The starting design is an antibody Fv modelled against a largely helical patch of a DUF2384 domain-containing protein from Microvirga. Nothing here is measured in a laboratory: structures and effects alike are computed predictions.

Target: MSAAPAASIQSHDAAIVAKAVSRAAERLGLPGKVLGATIGLSEPSISRLKKGSYVLAPDSKSFELAILFLRAYRSLDAIVGGDATVAGRWLNSFNTALNARPVDAIQRITGLYQIIEYLDSRRAPL

Starting design: VH: EVQLVQSGPELKKPGASVKVSCKASGYNIASSMTNWVRQAPGQGLEWMGWIFAKLGQSTYADDFKGRFVFSLDTSVSTAYLQISSLKAEDTAVYYCERISESSNWGQGTLVTVSS VL: DIQVTQSPSSLSASVGDRVTITCITSTDVNKYLNWYQQKPGKVPKLLISGASRLQPGVPSRFSGSGSGTDFTLTISSLQPEDVATYYCLQTDEEPETFGQGTKVEIK

Here is the predicted structure of the unmutated complex.
Amino acid sequence: MSAAPAASIQSHDAAIVAKAVSRAAERLGLPGKVLGATIGLSEPSISRLKKGSYVLAPDSKSFELAILFLRAYRSLDAIVGGDATVAGRWLNSFNTALNARPVDAIQRITGLYQIIEYLDSRRAPL
Amino acid sequence: EVQLVQSGPELKKPGASVKVSCKASGYNIASSMTNWVRQAPGQGLEWMGWIFAKLGQSTYADDFKGRFVFSLDTSVSTAYLQISSLKAEDTAVYYCERISESSNWGQGTLVTVSS
Amino acid sequence: DIQVTQSPSSLSASVGDRVTITCITSTDVNKYLNWYQQKPGKVPKLLISGASRLQPGVPSRFSGSGSGTDFTLTISSLQPEDVATYYCLQTDEEPETFGQGTKVEIK
């Protein structure tokens, strides 16, 4: 058996991740500049990503950041019960526990980890 | 159907306190942000802040820090605005709003403060 | 705080007229601007979110446009039921700030 099935699976996962990132950013109302800073891509690359013409390589730093961004998004989405308006408002509100607006904090890798921890600690069942 | 039903009008003297209630139905109030907005008679809308119980977070505009306290009781699906040391300039209609894609406002509560 | 300057403060127009209301913000708020309608004696109602997203049940004669600092609410053909005060709200930064309102009347 060849490694081709594993490469195909990774290719498919990359396409799924790229699409999920684009959908999440759109639902949250994130500007392309902010998304680019979050996952380490230029604004032109983000534009291509949203159109489906950018290859988000699974072994890239941007792919790893995209996974972390999606993890934060999924945690937030669960907390707000799927209400993207509430999620967007939270992202833009200054948070004293983070000493930043979350939308600014996600643009730094340390801030993205802080947000994941913040949301995970508050995602407790009921 | 989403509804927010507020408590009735209040007439108070300066120095007293008031607690306005906002009972929500049709959604989970704890997983949502509840906005508070003030409108003095004949004036425009003024954003006061919001409470998000599930994240344990509240934000107040500067003019509303101190005497104004947002709280929420999830067991009765009700948000509260408490105003202490009432002043004449607190006379206004106070609205609660569910922050959402649709228009979900309480009917408003008139608080009148006069000596 | 982000200042939101709404113009005009009031206007009077005939049924069928095109009405334009503007909001200018002191700093770039991207598309984080909402429009509300408050009919006399009624509670405010969200018409448009995110600068241009028309809310369900709002007549298609209402539209919003703009980004950054300059935003416009347009009523393409004014109807009698549109008599109201209209407010914009920036939601980019706290404190969120309303414009002072535009009172729309029928001649």

Heavy- and light-chain residues carry the prefixes H: and L:, and target residues carry none. Numbering is sequential along each chain and follows no antibody scheme.

The heavy chain covers a mostly hydrophobic surface. H:M33 lies against V86, R89 and W90, H:F52 against V80 and V86, H:K54 against I79, and H:L55 against I79, W90 and R122. H:Q57 hydrogen-bonds to W90, H:W50 rests on S93, and H:I99 meets R89. The light chain is more polar in its contacts, with hydrogen bonds from L:Y32 to the G29 backbone, from the L:D92 backbone to R101, and from L:E94 to S93, and a salt bridge from L:E96 to R89. Each mutant is compared with the parent, the best design up to that point.

Of the parent and the H:L55→W/L:E94→Y mutant, the better predicted binder is the parent. The leucine fits among I79, W90 and R122, and the glutamate bonds to S93, whereas the mutant cannot be placed reliably. Either aromatic ring may be too bulky, but their effects cannot be separated.

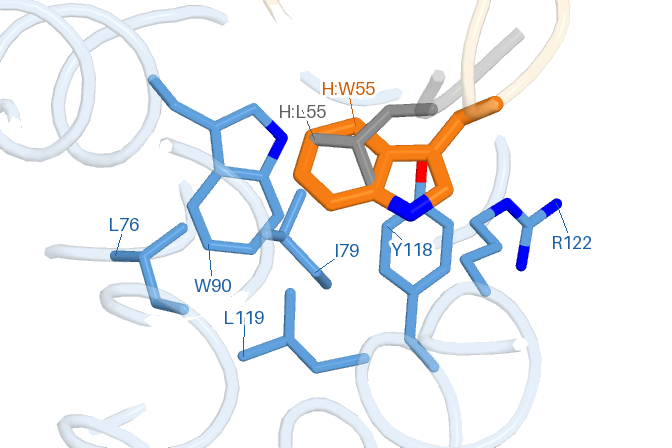
H:L55→W is overlaid on the parent's pose near I79, W90, Y118 and R122, with the old side chain gray, the new one orange and target residues blue. Only one of the repeated predictions is pictured each time, with dashes for its possible hydrogen bonds; the description keeps to bonds found in a majority of the models.

With L:E96→R, affinity is expected to decrease. The salt bridge from CDR-L3 to R89 loses its acidic partner, and no dependable binding mode emerges. Repulsion between the arginines is a likely cause.

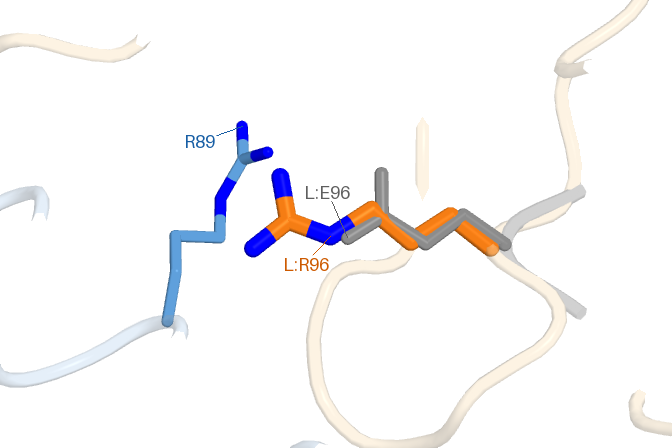
L:E96→R is overlaid on the parent's pose beside R89.

In summary, H:E101→S is a predicted setback. This CDR-H3 glutamate only grazes T85, yet with serine the placement of the Fv becomes uncertain. So marginal a contact does not explain the loss.

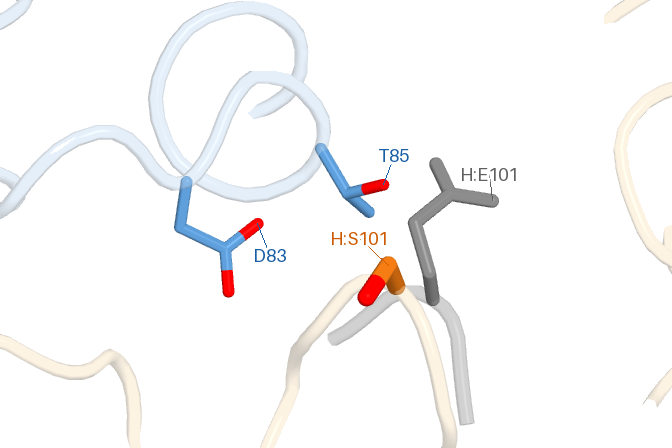
H:E101→S is shown with D83 and T85.

The L:D92→Y mutant is predicted to gain affinity and becomes the parent. Both residues hydrogen-bond to R101 through the CDR-L3 backbone, so the bond survives the exchange of side chain. The unchanged contact leaves the gain unexplained.

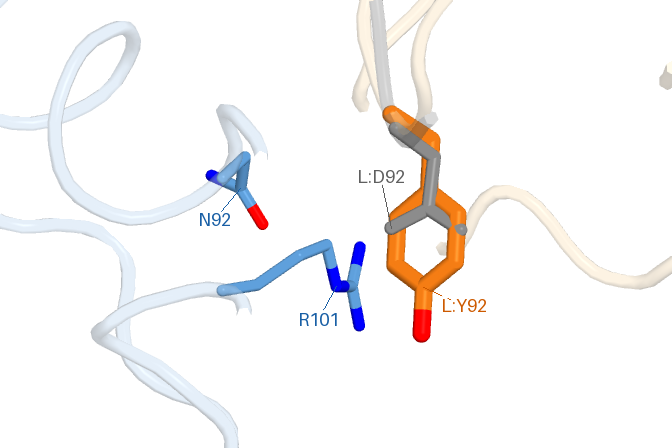
L:D92→Y is shown with N92 and R101.

As for H:L55→P, it is modelled to bind far worse. Leucine both packs against the target and bonds to R122 through its backbone, while the proline mutant finds no convincing position. Proline shortens the hydrophobic reach and restricts the CDR-H2 backbone, so it may disturb both interactions.

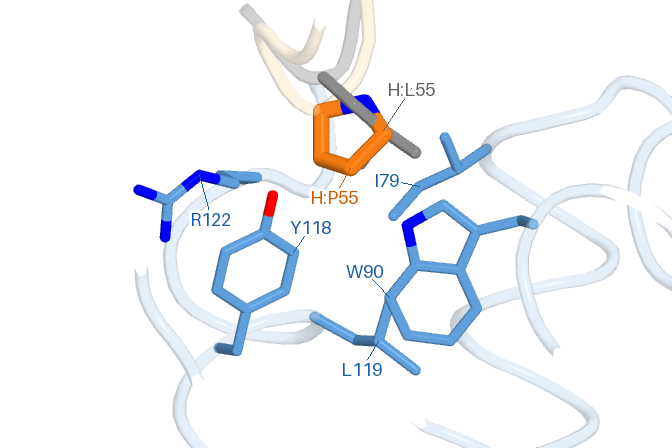
H:L55→P is shown with I79, W90, Y118 and R122.

Between the parent and H:K54→L, the prediction favors the parent. Lysine lies against I79, whereas leucine only brushes I79 and R122. The long, flexible lysine chain probably reaches a surface that the shorter, branched leucine covers poorly, despite its greater hydrophobicity.

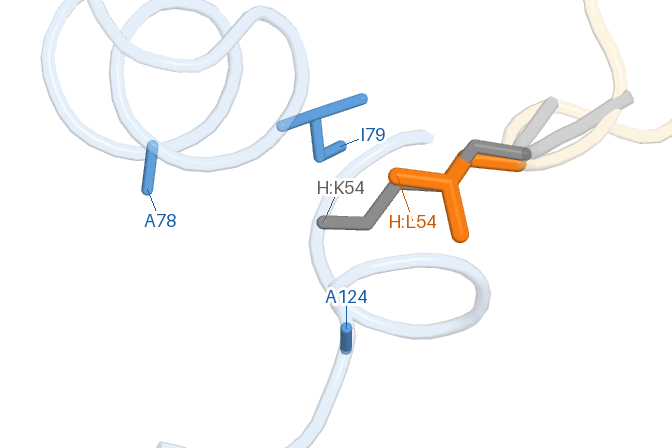
H:K54→L is shown with A78, I79 and A124.

With H:Q57→T, computed affinity falls sharply. Glutamine hydrogen-bonds to W90, and the mutant has no well-defined interface. Threonine is also polar, but is probably too short to make the same bond.

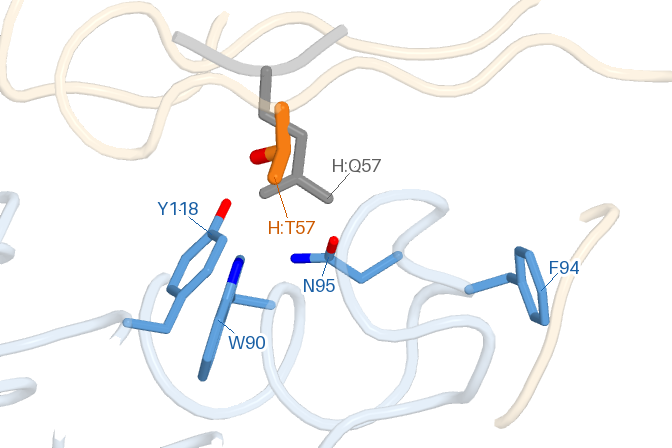
H:Q57→T is shown with W90, F94, N95 and Y118.

The predicted verdict on H:T59→S/H:S100→V is a setback. H:T59 has no stable contact, but H:S59 hydrogen-bonds to S93, and H:V100 skims D83 and T85 much as serine does. Elsewhere, H:K54 gains packing on L126 and H:Q57 a hydrogen bond to Y118, while H:M33 loses its packing on W90 and H:L55 its packing on R122. These losses may outweigh the new contacts, though neither substitution can be singled out.

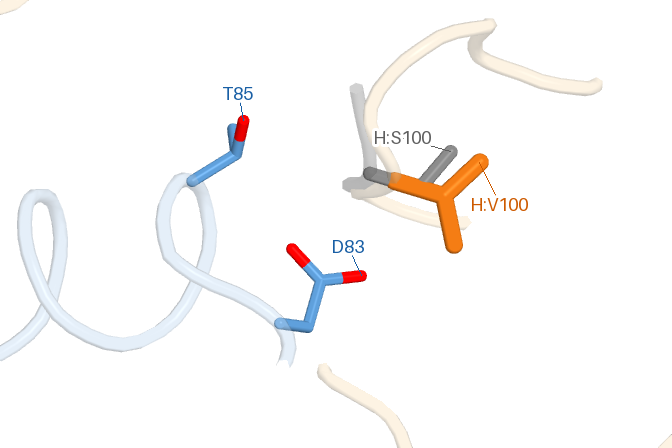
H:S100→V is shown with D83 and T85.

The L:Y32→W mutant is expected to gain affinity and is carried forward. Tyrosine hydrogen-bonds to the G29 backbone, whereas tryptophan lies against G88, and the L:T91 backbone gains a hydrogen bond to N92. Glycine leaves the target's main chain exposed, which may suit the broad indole ring.

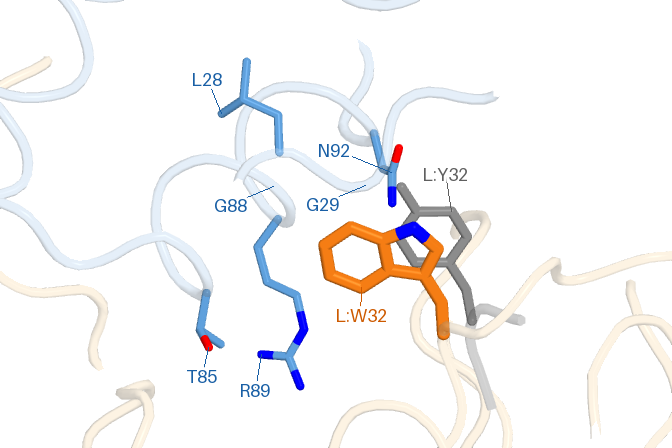
L:Y32→W is shown with G29, G88, R89 and N92.

As for H:S100→K/L:E94→L, it is predicted to bind far worse. In the parent, the serine sits at the fringe of D83 and T85 and the glutamate bonds to S93; the mutant's contacts cannot be assigned with confidence. Leucine's side chain cannot hydrogen-bond, and both mutants that replace L:E94 fare poorly, but each carries another substitution that could be responsible.

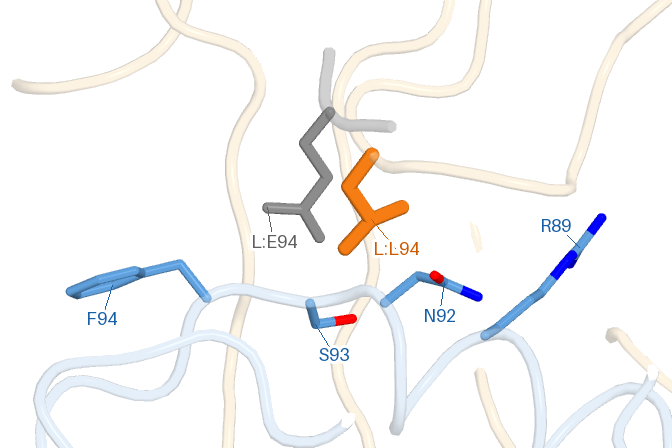
L:E94→L is shown with R89, N92, S93 and F94.

Of the parent and H:M33→I/H:Q57→V, the parent is by far the better predicted binder. Isoleucine retains methionine's packing on V86 and R89 but not on W90. Valine trades the hydrogen bond to W90 for glancing contacts with W90, S93, F94, N95 and Y118. The H:L55 backbone gains a bond to Y118, while L:T91 loses its bond to N92. Both substitutions loosen the hold on W90, a plausible cause that agrees with the result for H:Q57→T.

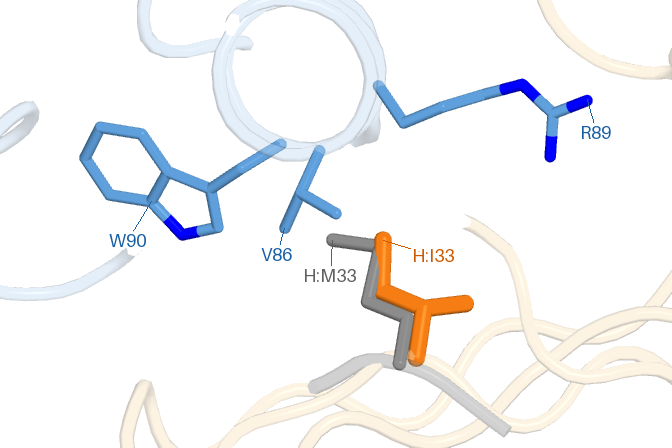
H:M33→I is shown with V86, R89 and W90.

In summary, H:G56→S/L:N30→Y is a large predicted improvement, and both substitutions pass into the parent. Neither H:G56 nor H:S56 engages the target consistently. In CDR-L1, asparagine scarcely reaches P31, whereas tyrosine packs against it. Aromatic rings pair well with proline, which may explain the gain, although an indirect contribution from the serine cannot be excluded.

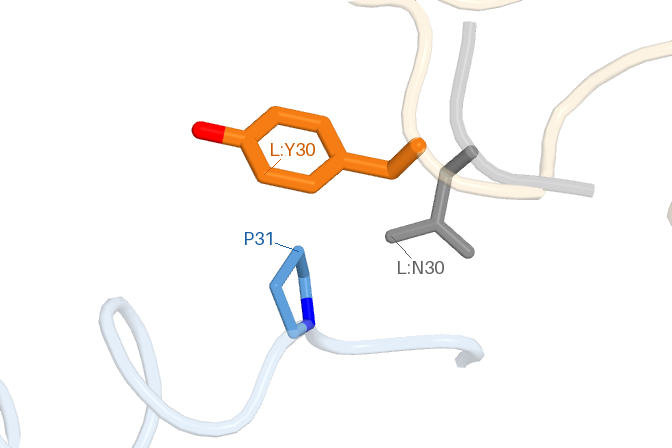
L:N30→Y is shown with P31.

The H:W50→T mutant is predicted to lose much of its affinity. Tryptophan rests on S93, while threonine makes only a faint contact with R89. H:F52 gains packing on W90 and L:E94 a salt bridge to R89, but L:T91 loses its packing on R89. These rearrangements apparently fail to compensate for the missing ring.

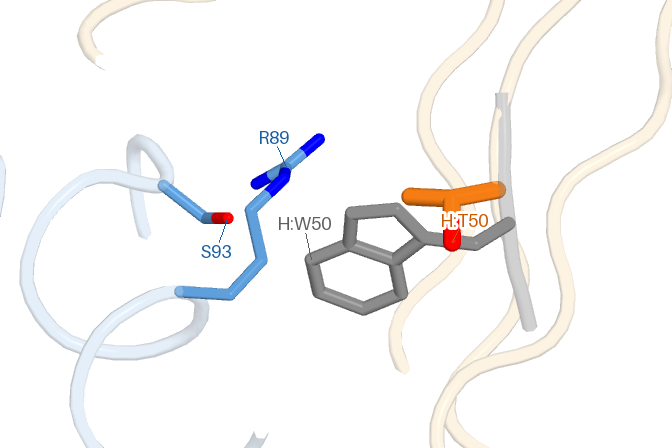
H:W50→T is shown with R89 and S93.

As for L:Y30→L, it is modelled to bind far worse. Leucine still lies against P31, and H:K54 gains packing on L126, so the contacts alone do not account for the drop. The flat tyrosine ring may offer proline an interaction that an aliphatic side chain cannot reproduce.

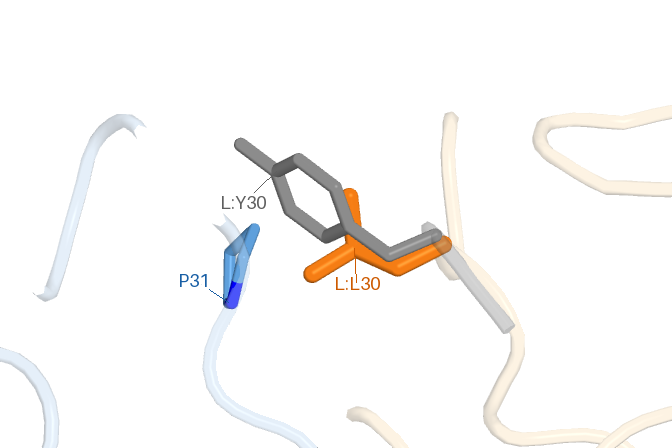
L:Y30→L is shown with P31.

The best design is H:G56→S/L:N30→Y/L:Y32→W/L:D92→Y. It has a confidently modelled interface and is predicted to bind far better than the starting design.

Final design: VH: EVQLVQSGPELKKPGASVKVSCKASGYNIASSMTNWVRQAPGQGLEWMGWIFAKLSQSTYADDFKGRFVFSLDTSVSTAYLQISSLKAEDTAVYYCERISESSNWGQGTLVTVSS VL: DIQVTQSPSSLSASVGDRVTITCITSTDVYKWLNWYQQKPGKVPKLLISGASRLQPGVPSRFSGSGSGTDFTLTISSLQPEDVATYYCLQTYEEPETFGQGTKVEIK

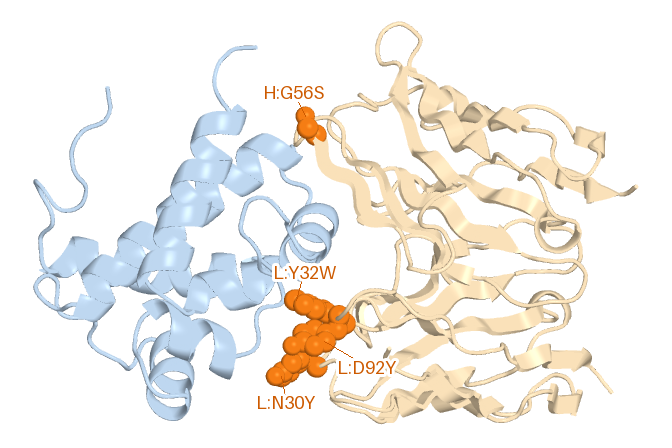
The final complex is shown with the target pale blue, the binder pale orange and the side chains that differ from the start as orange spheres.

Against this target, the predictions favor preserving the heavy-chain contacts around I79, V86, W90 and S93. Single substitutions support leucine at H:55, a long side chain at H:54, glutamine at H:57 to bond with W90, and a large aromatic at H:50. They also support an acidic residue at L:96, opposite R89. H:M33 and L:E94 appear worth keeping, although the evidence comes only from paired substitutions.

The favored changes mainly place aromatics in the light-chain loops: tyrosine at L:30 against P31, tyrosine at L:92, and tryptophan at L:32, which in the final model lies on G29 and bonds to its backbone. The predictions disfavor a positive charge at L:96, proline at H:55, leucine in place of the ring at L:30, and shorter side chains at H:50, H:54, H:57 or even the peripheral H:101.